Side-chain changes in a nanobody designed against a phage thymidylate synthase

Target, thymidylate synthase from Caudoviricetes: MAHMVLEIDTTRAIAAQILRHRSFSFQEFSQRYADVSLMDFATTPDLRRQDTKNRQNSIPDLDSDLVFSYQEEIADLYAASESLYKRLLEDGVAKECAREILPLGTPSRLYMSGTIRSWIHYIDLRRANGTQKEHRDIALACADILREQLPNIYSACFDSPNP

Starting nanobody: EVQLQESGGGLVQAGGSLRLSCAASGSTFSDSAFGWYRQAPGKQREVVAVIATYALRIYVDSVKGRFTISRDNAKNTVYLQMNSLKPEDTAVYYCNVRHREGDDDEEWGKGTLVTVSS

Predicted structure:
């Protein structure tokens, strides 16, 4: 059986969702990102309104002044967390202790290994509208990779037109 | 419309480093997924790395720990930093962009040659 192995660099929050896919083998490196600056990962989260019709979805229509104001507060919080984390490490606190103060938006690295059949199922499930946008973006990128590497399989599974 | 121009290829000794650049012009850069792909002589083109709209990065196993994809939205440019280069990394490297909507449009650059000598 053909396999595909990908490194996926994302956030701790999204990594937790990916890890629920039990048909894959994972290797997680979140404990080893200690040298990655939170400011280099710097993008504050995209803030979206809760969808009241489909509670698994979000809508990008919040007031821009509101979004900007909260993103500034989140950036300050990330900067404070990074500063404290660095001071803890400089004072010799173990990384496993210090990492507890890092936000869920902190970088996380996964190695994700599975059969092509598992990847097709994962992509089909996670590209759907009920998946959080940041996870759906991962699934779409994986689909791009599958399309390039195995175009006949991709076409058979995903390009079939439907009424 | 999006037009892609790669640069930064060349000859380098094994263990060396190169940085490839892909300048994009035309449509919205921030809404697109970009990728680096490569094709060695006599082989099928293969994916190297993909970067999506948020700072999401995906790498194939053969380049993990050695290559880094990044983007600079202000310059409309995507980069591939290649470290610890090996002779098997010798290939023409292509930049690709793909939109996420509907009938996914895709554009390819013309490629830049990377040769890694022993």
């Amino acid at each position: 059986m053909a396999h595909m192995v990908l490194e996926i660099d994302t956030t701790r929050a999204i990594a937790a969702q990916i890890l629920r896919h039990r048909s894959f083998s994972f290797q997680e490196f979140s404990q080893r990102y200690a040298d990655v600056s939170l400011m280099d990962f710097a993008t504050t989260p995209d803030l979206r309104r809760q969808d009241t019709k489909n509670r698994q979805n979000s809508i990008p229509d919040l007031d821009s002044d509101l979004v900007f104001s909260y993103q500034e507060e989140i950036a300050d919080l990330y900067a404070a967390s990074e500063s404290l984390y660095k001071r803890l490490l400089e004072d010799g606190v173990a990384k496993e202790c210090a990492r507890e103060i890092l936000p869920l938006g902190t970088p996380s690295r996964l190695y994700m290994s599975g059969t092509i059949r598992s990847w097709i199922h994962y992509i089909d499930l996670r590209r759907a509208n009920g998946t959080q946008k940041e996870h759906r973006d991962i699934a779409l990128a994986c689909a791009d990779i599958l399309r390039e590497q195995l175009p006949n399989i991709y076409s058979a599974c995903f390009d079939s037109p439907n009424p | 419309e999006v037009q892609l121009q790669e640069s930064g290829g060349g000859l380098v000794q094994a263990g060396g480093s190169l940085r490839l650049s892909c300048a994009a012009s035309g449509s919205t850069f921030s809404d697109s997924a970009f990728g680096w792909y490569r094709q060695a002589p006599g082989k099928q083109r293969e994916v190297v790395a993909v970067i999506a709209t948020y700072a999401l990065r995906i790498y194939v196993d053969s380049v993990k720990g050695r290559f880094t994809i990044s983007r600079d939205n202000a310059k409309n440019t995507v980069y591939l930093q290649m470290n610890s280069l090996k002779p098997e990394d010798t290939a023409v490297y292509y930049c690709n962009v793909r939109h996420r909507e509907g009938d996914d449009d895709e554009e390819w650059g013309k490629g830049t040659l990377v040769t890694v000598s022993s």

The site on the target comprises strand residues Val5 to Thr10, Arg109 and Tyr111, together with a helical face running from Lys133 to Gln149. Both chains are numbered sequentially, without an antibody scheme. All structures and effects described here are computed predictions, and no binding was measured.

Each candidate alters the nanobody and is compared with the working design, the best so far, which is initially the starting sequence. Residues are the nanobody's unless marked as the target's.

Lysine in place of Arg98 and leucine in place of Arg100, both in CDR3, are predicted to be harmless. Lysine preserves the salt bridge to target Asp144, while leucine lies against target Asp137 and Ala141 as well as Leu140, which the arginine already touched. With no net gain, neither is kept.

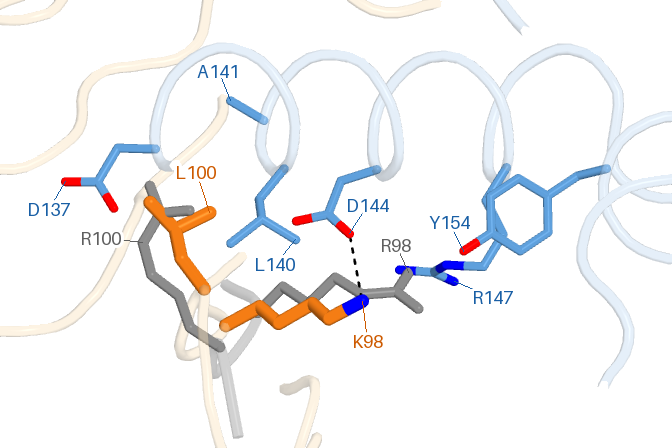
Lysine at 98 and leucine at 100 near target Leu140 and Asp144, with old side chains gray, new ones orange and target residues blue. Throughout, dashed lines are the polar contacts of just the one model drawn; the description keeps to bonds found in a majority of the models.

With arginine in place of Ile58 and tyrosine in place of Arg98, the candidate ranks far lower and has no reliable binding mode. Ile58, in CDR2, fills a hydrophobic patch formed by target Leu6, Ile8, Ala141 and Ile145. A charge probably suits this patch poorly, and tyrosine cannot replace the salt bridge of Arg98.

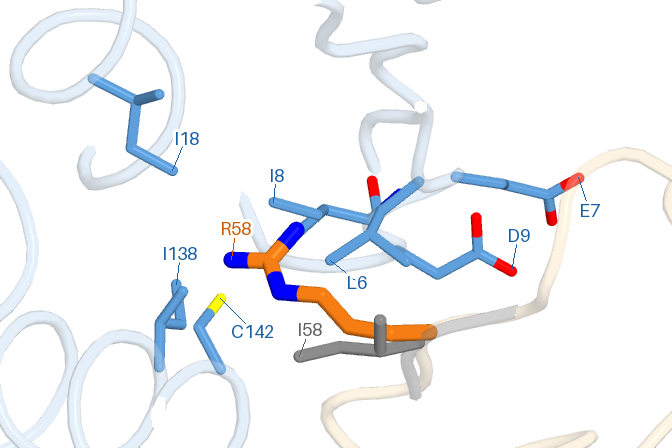
Arginine at 58, laid onto the earlier pose, near target Leu6, Ile8 and Cys142.

Leucine in place of Ala55 and alanine in place of Arg57 leave the ranking essentially unchanged and are not adopted. CDR2 position 55 only grazes the target with either residue. The hydrogen bond from position 57 to target Asp9 joins the two backbones, so it survives the shorter side chain.

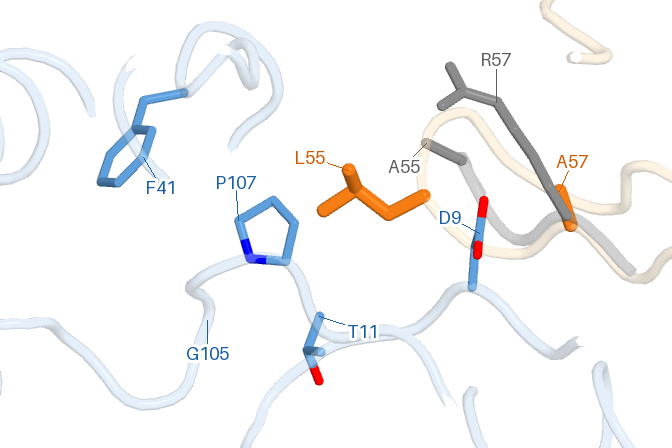
Leucine at 55 and alanine at 57 near target Asp9 and Thr11.

Histidine in place of Tyr54 and proline in place of Tyr59 are predicted to be very harmful. CDR2 position 54 shifts from target Thr43 to Glu134. Proline lacks an amide hydrogen, and the backbone bonds from position 59 to target Glu7 and from Arg57 to target Asp9 both disappear, suggesting a disrupted strand pairing.

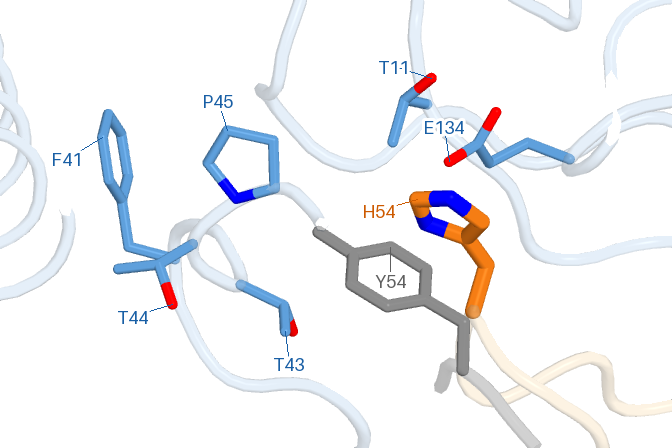
Histidine at 54 near target Thr43 and Glu134.

Threonine in place of Leu56 with serine in place of Ile58 underperforms in silico, and the nanobody docks differently. Position 56 moves from target Asp137 and Ile138 to Ala141 and Ile145, while serine hydrogen-bonds to target Gln149. A small polar residue may be unable to anchor CDR2 in the hydrophobic patch.

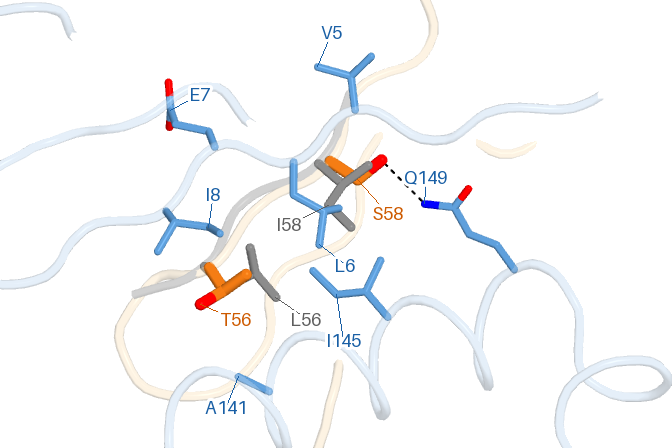
Serine at 58 and threonine at 56 near target Ala141, Ile145 and Gln149, with the old binder laid onto the new pose.

A candidate with tyrosine in place of Thr53 and lysine in place of Ile58 scores far below the working design, and its placement is uncertain. It removes the hydroxyl that bonds to target Asp137 and again offers a charge to the hydrophobic patch. Either could explain the loss.

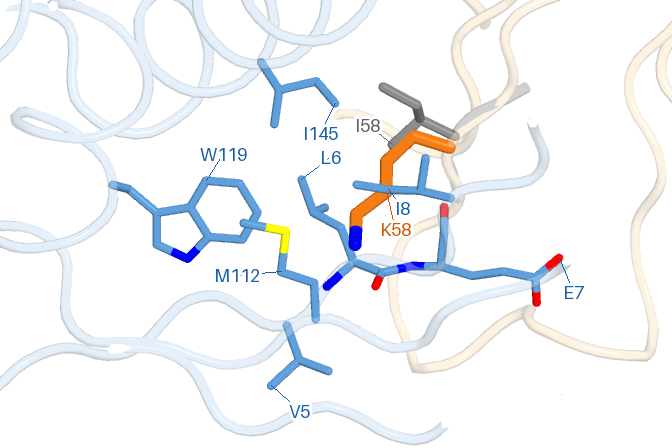
Lysine at 58, laid onto the earlier pose, near target Leu6, Ile8 and Ile145.

Valine in place of Ile58 and proline in place of Asp103 are predicted to be helpful, and both enter the working design. Valine retains the contacts of isoleucine and adds target Cys142, while Ala52 now meets target Asp137. The smaller hydrophobe may let CDR2 sit closer. CDR3 position 103 makes no lasting contact before or after, but its contribution cannot be separated.

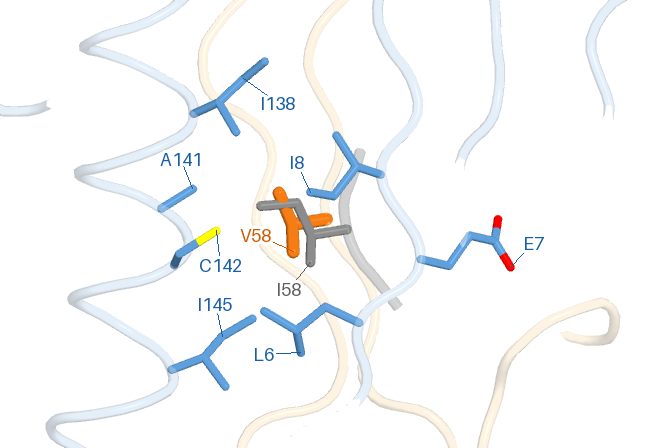
Valine at 58 among target Leu6, Ile8, Ala141, Cys142 and Ile145.

Tyrosine in place of Arg57 and histidine in place of Arg100 underperform badly in silico, yielding no dependable complex. In the updated working design, these arginines form salt bridges with target Asp9 and Asp144, respectively, and Arg100 also bonds to the backbone of target Leu140. Neither replacement offers a comparable charge.

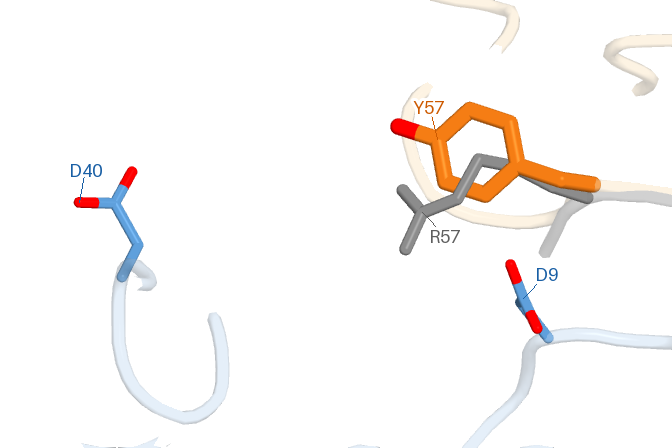
Tyrosine at 57 near target Asp9 and Asp40.

With phenylalanine in place of Tyr54 and tyrosine in place of Arg57, the ranking is far lower and the docking again unresolved. Position 54, which rested on target Thr43, loses only a hydroxyl. Suspicion therefore falls on Tyr57, shared with the previous candidate, whose ring may fit poorly beside target Asp9.

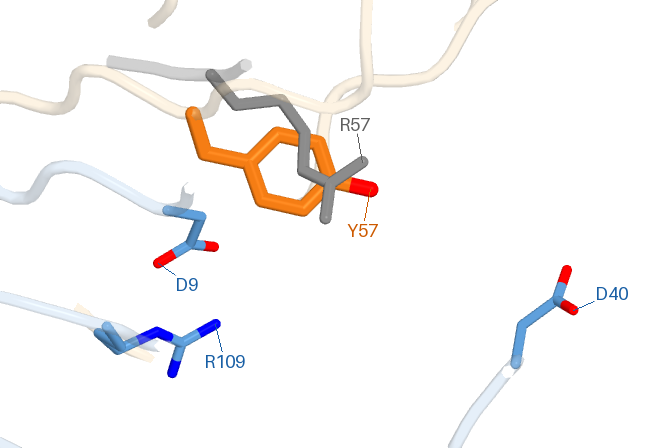
Tyrosine at 57 near target Asp9, Asp40 and Arg109.

Serine in place of Arg57 and proline in place of Tyr59 are predicted to be severely harmful, with no well-defined complex. Both positions normally bond to the backbone of the target strand. Since alanine was tolerated at 57, proline is the likelier cause.

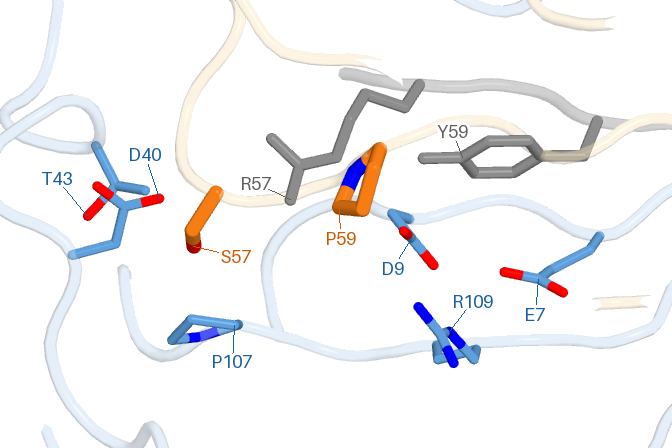
Serine at 57 and proline at 59, laid onto the earlier pose, near target Glu7 and Asp9.

Tyrosine in place of Ala55 with tryptophan in place of Tyr59 ranks much lower. Tyr55 reaches target Thr11 and Thr43, and tryptophan keeps the backbone bond to target Glu7 while spreading onto Asp9. Arg57 and Lys64 lose their packing against the strand, so the added bulk may displace useful neighbours.

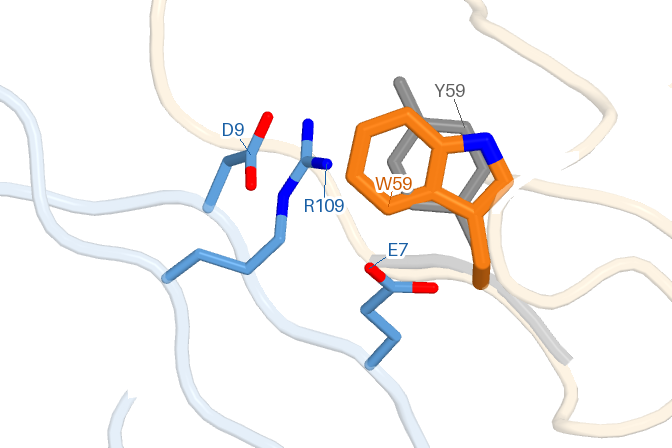
Tryptophan at 59 near target Glu7, Asp9 and Arg109.

Tryptophan in place of Arg57 and tyrosine in place of Arg98 score far below the working design, and no convincing arrangement emerges. Neutral rings replace the salt-bridge partners of target Asp9 and Asp144, so both lost charge and added bulk are plausible causes.

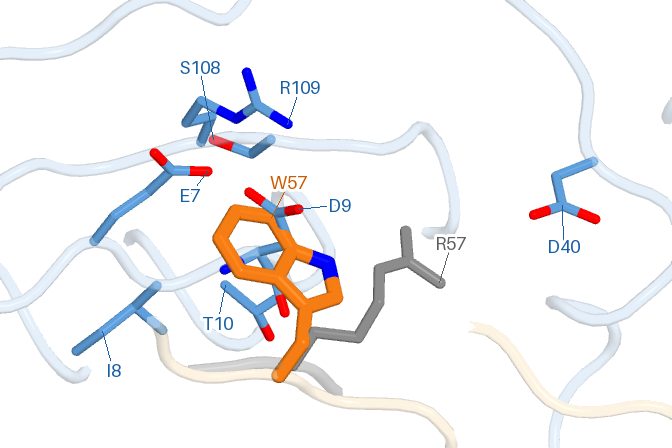
Tryptophan at 57, laid onto the earlier pose, near target Asp9, Thr10 and Arg109.

Phenylalanine in place of Tyr59 and threonine in place of Arg100 strongly underperform in silico. Phenylalanine keeps the contacts with target Glu7. Threonine still touches target Leu140 but forms neither polar bond of the arginine, and the salt bridges from Arg57 to target Asp9 and Asp104 to target Arg147 also vanish. These losses may add up, although leucine at 100 was tolerated in the starting design.

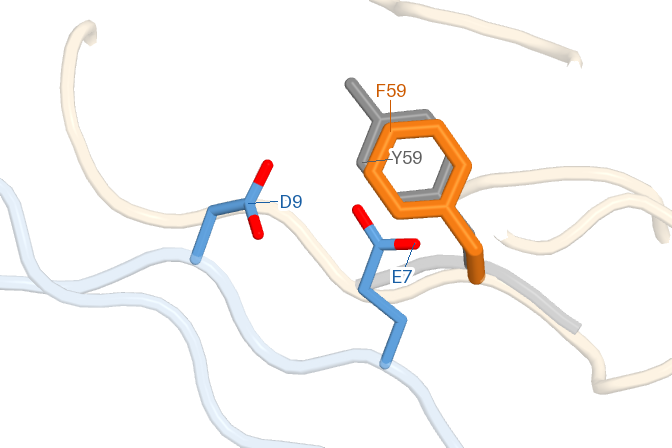
Phenylalanine at 59 near target Glu7 and Asp9.

For lysine in place of Val50 and glutamate in place of Arg98, the predicted harm is large. CDR2 Lys50 gains a salt bridge to target Asp144 but brings charge against target Ala141 and Ile145, where valine packed. Glu98 turns attraction to target Asp144 into likely repulsion.

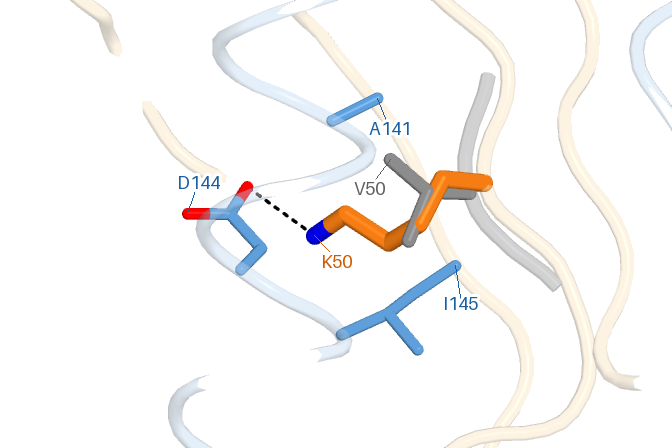
Lysine at 50 near target Ala141, Asp144 and Ile145.

Serine in place of Leu56 with lysine in place of Arg98 outperforms the working design in silico, and both changes are carried forward. Serine gives up packing on target Glu134 but still touches target Ile138 and hydrogen-bonds to target Thr10, plausibly suiting this partly polar spot. Lysine stays against target Asp144, though without the salt bridge, and Glu106 replaces Asp104 as the partner of target Arg147. Neither change is tested alone.

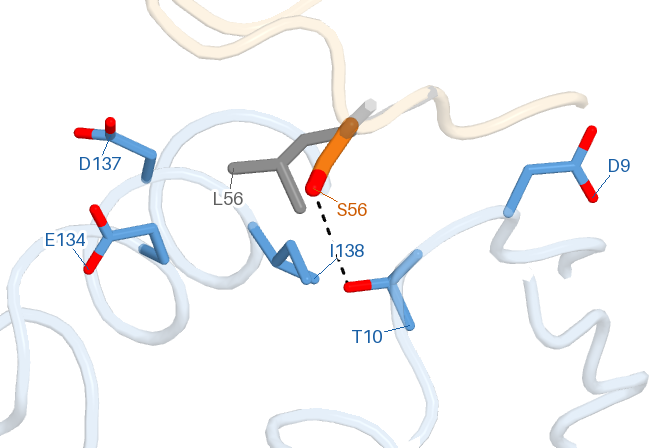
Serine at 56 near target Thr10, Glu134 and Ile138.

Threonine in place of Ser56 and leucine in place of Tyr59 rank level with the working design, which stands. Threonine keeps the contact with target Ile138 but not the bond to target Thr10, so that bond appears dispensable. Leucine maintains the backbone bond and packing at target Glu7, suggesting that a ring is unnecessary.

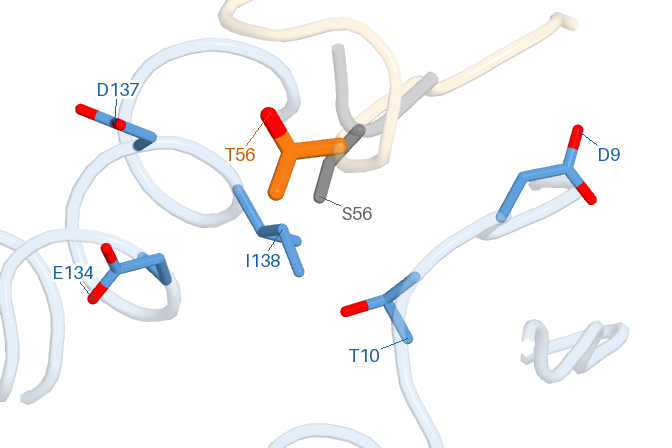
Threonine at 56 near target Thr10 and Ile138.

With arginine in place of Tyr59 and histidine in place of Lys98, the candidate scores far below the working design. Arginine gains salt bridges to target Glu7 and Asp9 but approaches the like charge of target Arg109. Histidine hydrogen-bonds to target Arg147 yet offers little charge to target Asp144. The contacts do not clearly explain so large a drop.

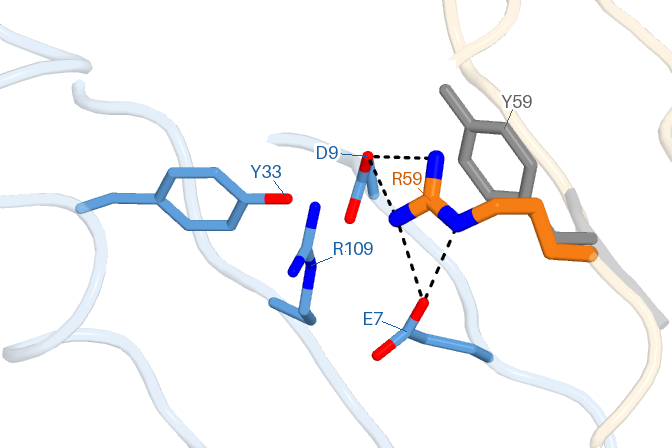
Arginine at 59 near target Glu7, Asp9 and Arg109.

Histidine in place of Tyr54 and histidine in place of Arg57 are predicted to be harmless and are not retained. His54 touches target Thr43, which Tyr54 no longer steadily contacts. His57 loses the salt bridge to target Asp9 but keeps the backbone bond, which seems to matter more.

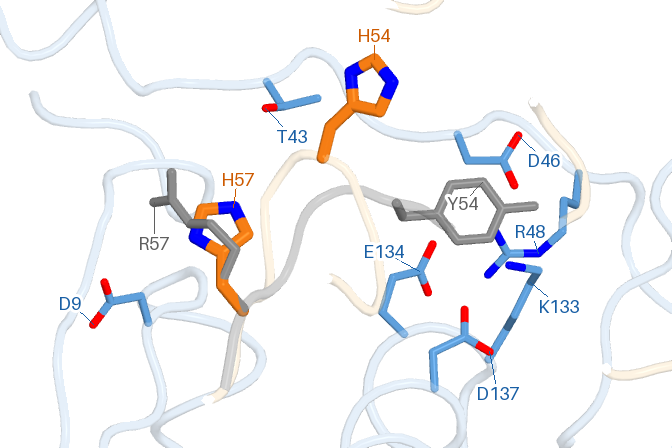
Histidines at 54 and 57 near target Thr43 and Asp9.

The best design carries Ser56, Val58, Lys98 and Pro103. It ranks far higher than the starting nanobody, and its interface is predicted with confidence.

Final nanobody: EVQLQESGGGLVQAGGSLRLSCAASGSTFSDSAFGWYRQAPGKQREVVAVIATYASRVYVDSVKGRFTISRDNAKNTVYLQMNSLKPEDTAVYYCNVKHREGPDDEEWGKGTLVTVSS

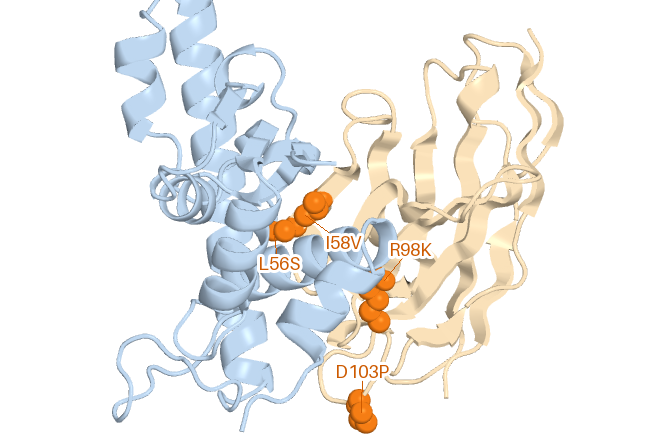
The final complex, with the target pale blue, the nanobody pale orange and side chains that differ from the start as orange spheres.

The predictions favor a binder whose CDR2 backbone pairs with target Glu7 and Asp9 through positions 59 and 57. Between them, position 58 needs a compact hydrophobe, with valine preferred, in the patch around target Leu6, Ile8, Ala141, Cys142 and Ile145. Val47 and Val50 extend this nonpolar contact. Arginine, alanine or histidine suits 57, tyrosine or leucine suits 59, and serine or threonine suits 56. Along the helix, the favored design has lysine at 98 and arginine at 100 facing target Asp144, while Thr53 bonds to target Asp137 and framework Arg45 pairs with target Glu148.

The predictions disfavor charged or polar residues at 58, lysine at 50, proline at 59, tyrosine or tryptophan at 57, and loss of the positive charge at 98. Phenylalanine, tryptophan and arginine at 59 also appear only in much lower-ranked candidates. Because all changes were made in pairs, these single-position preferences remain inferences.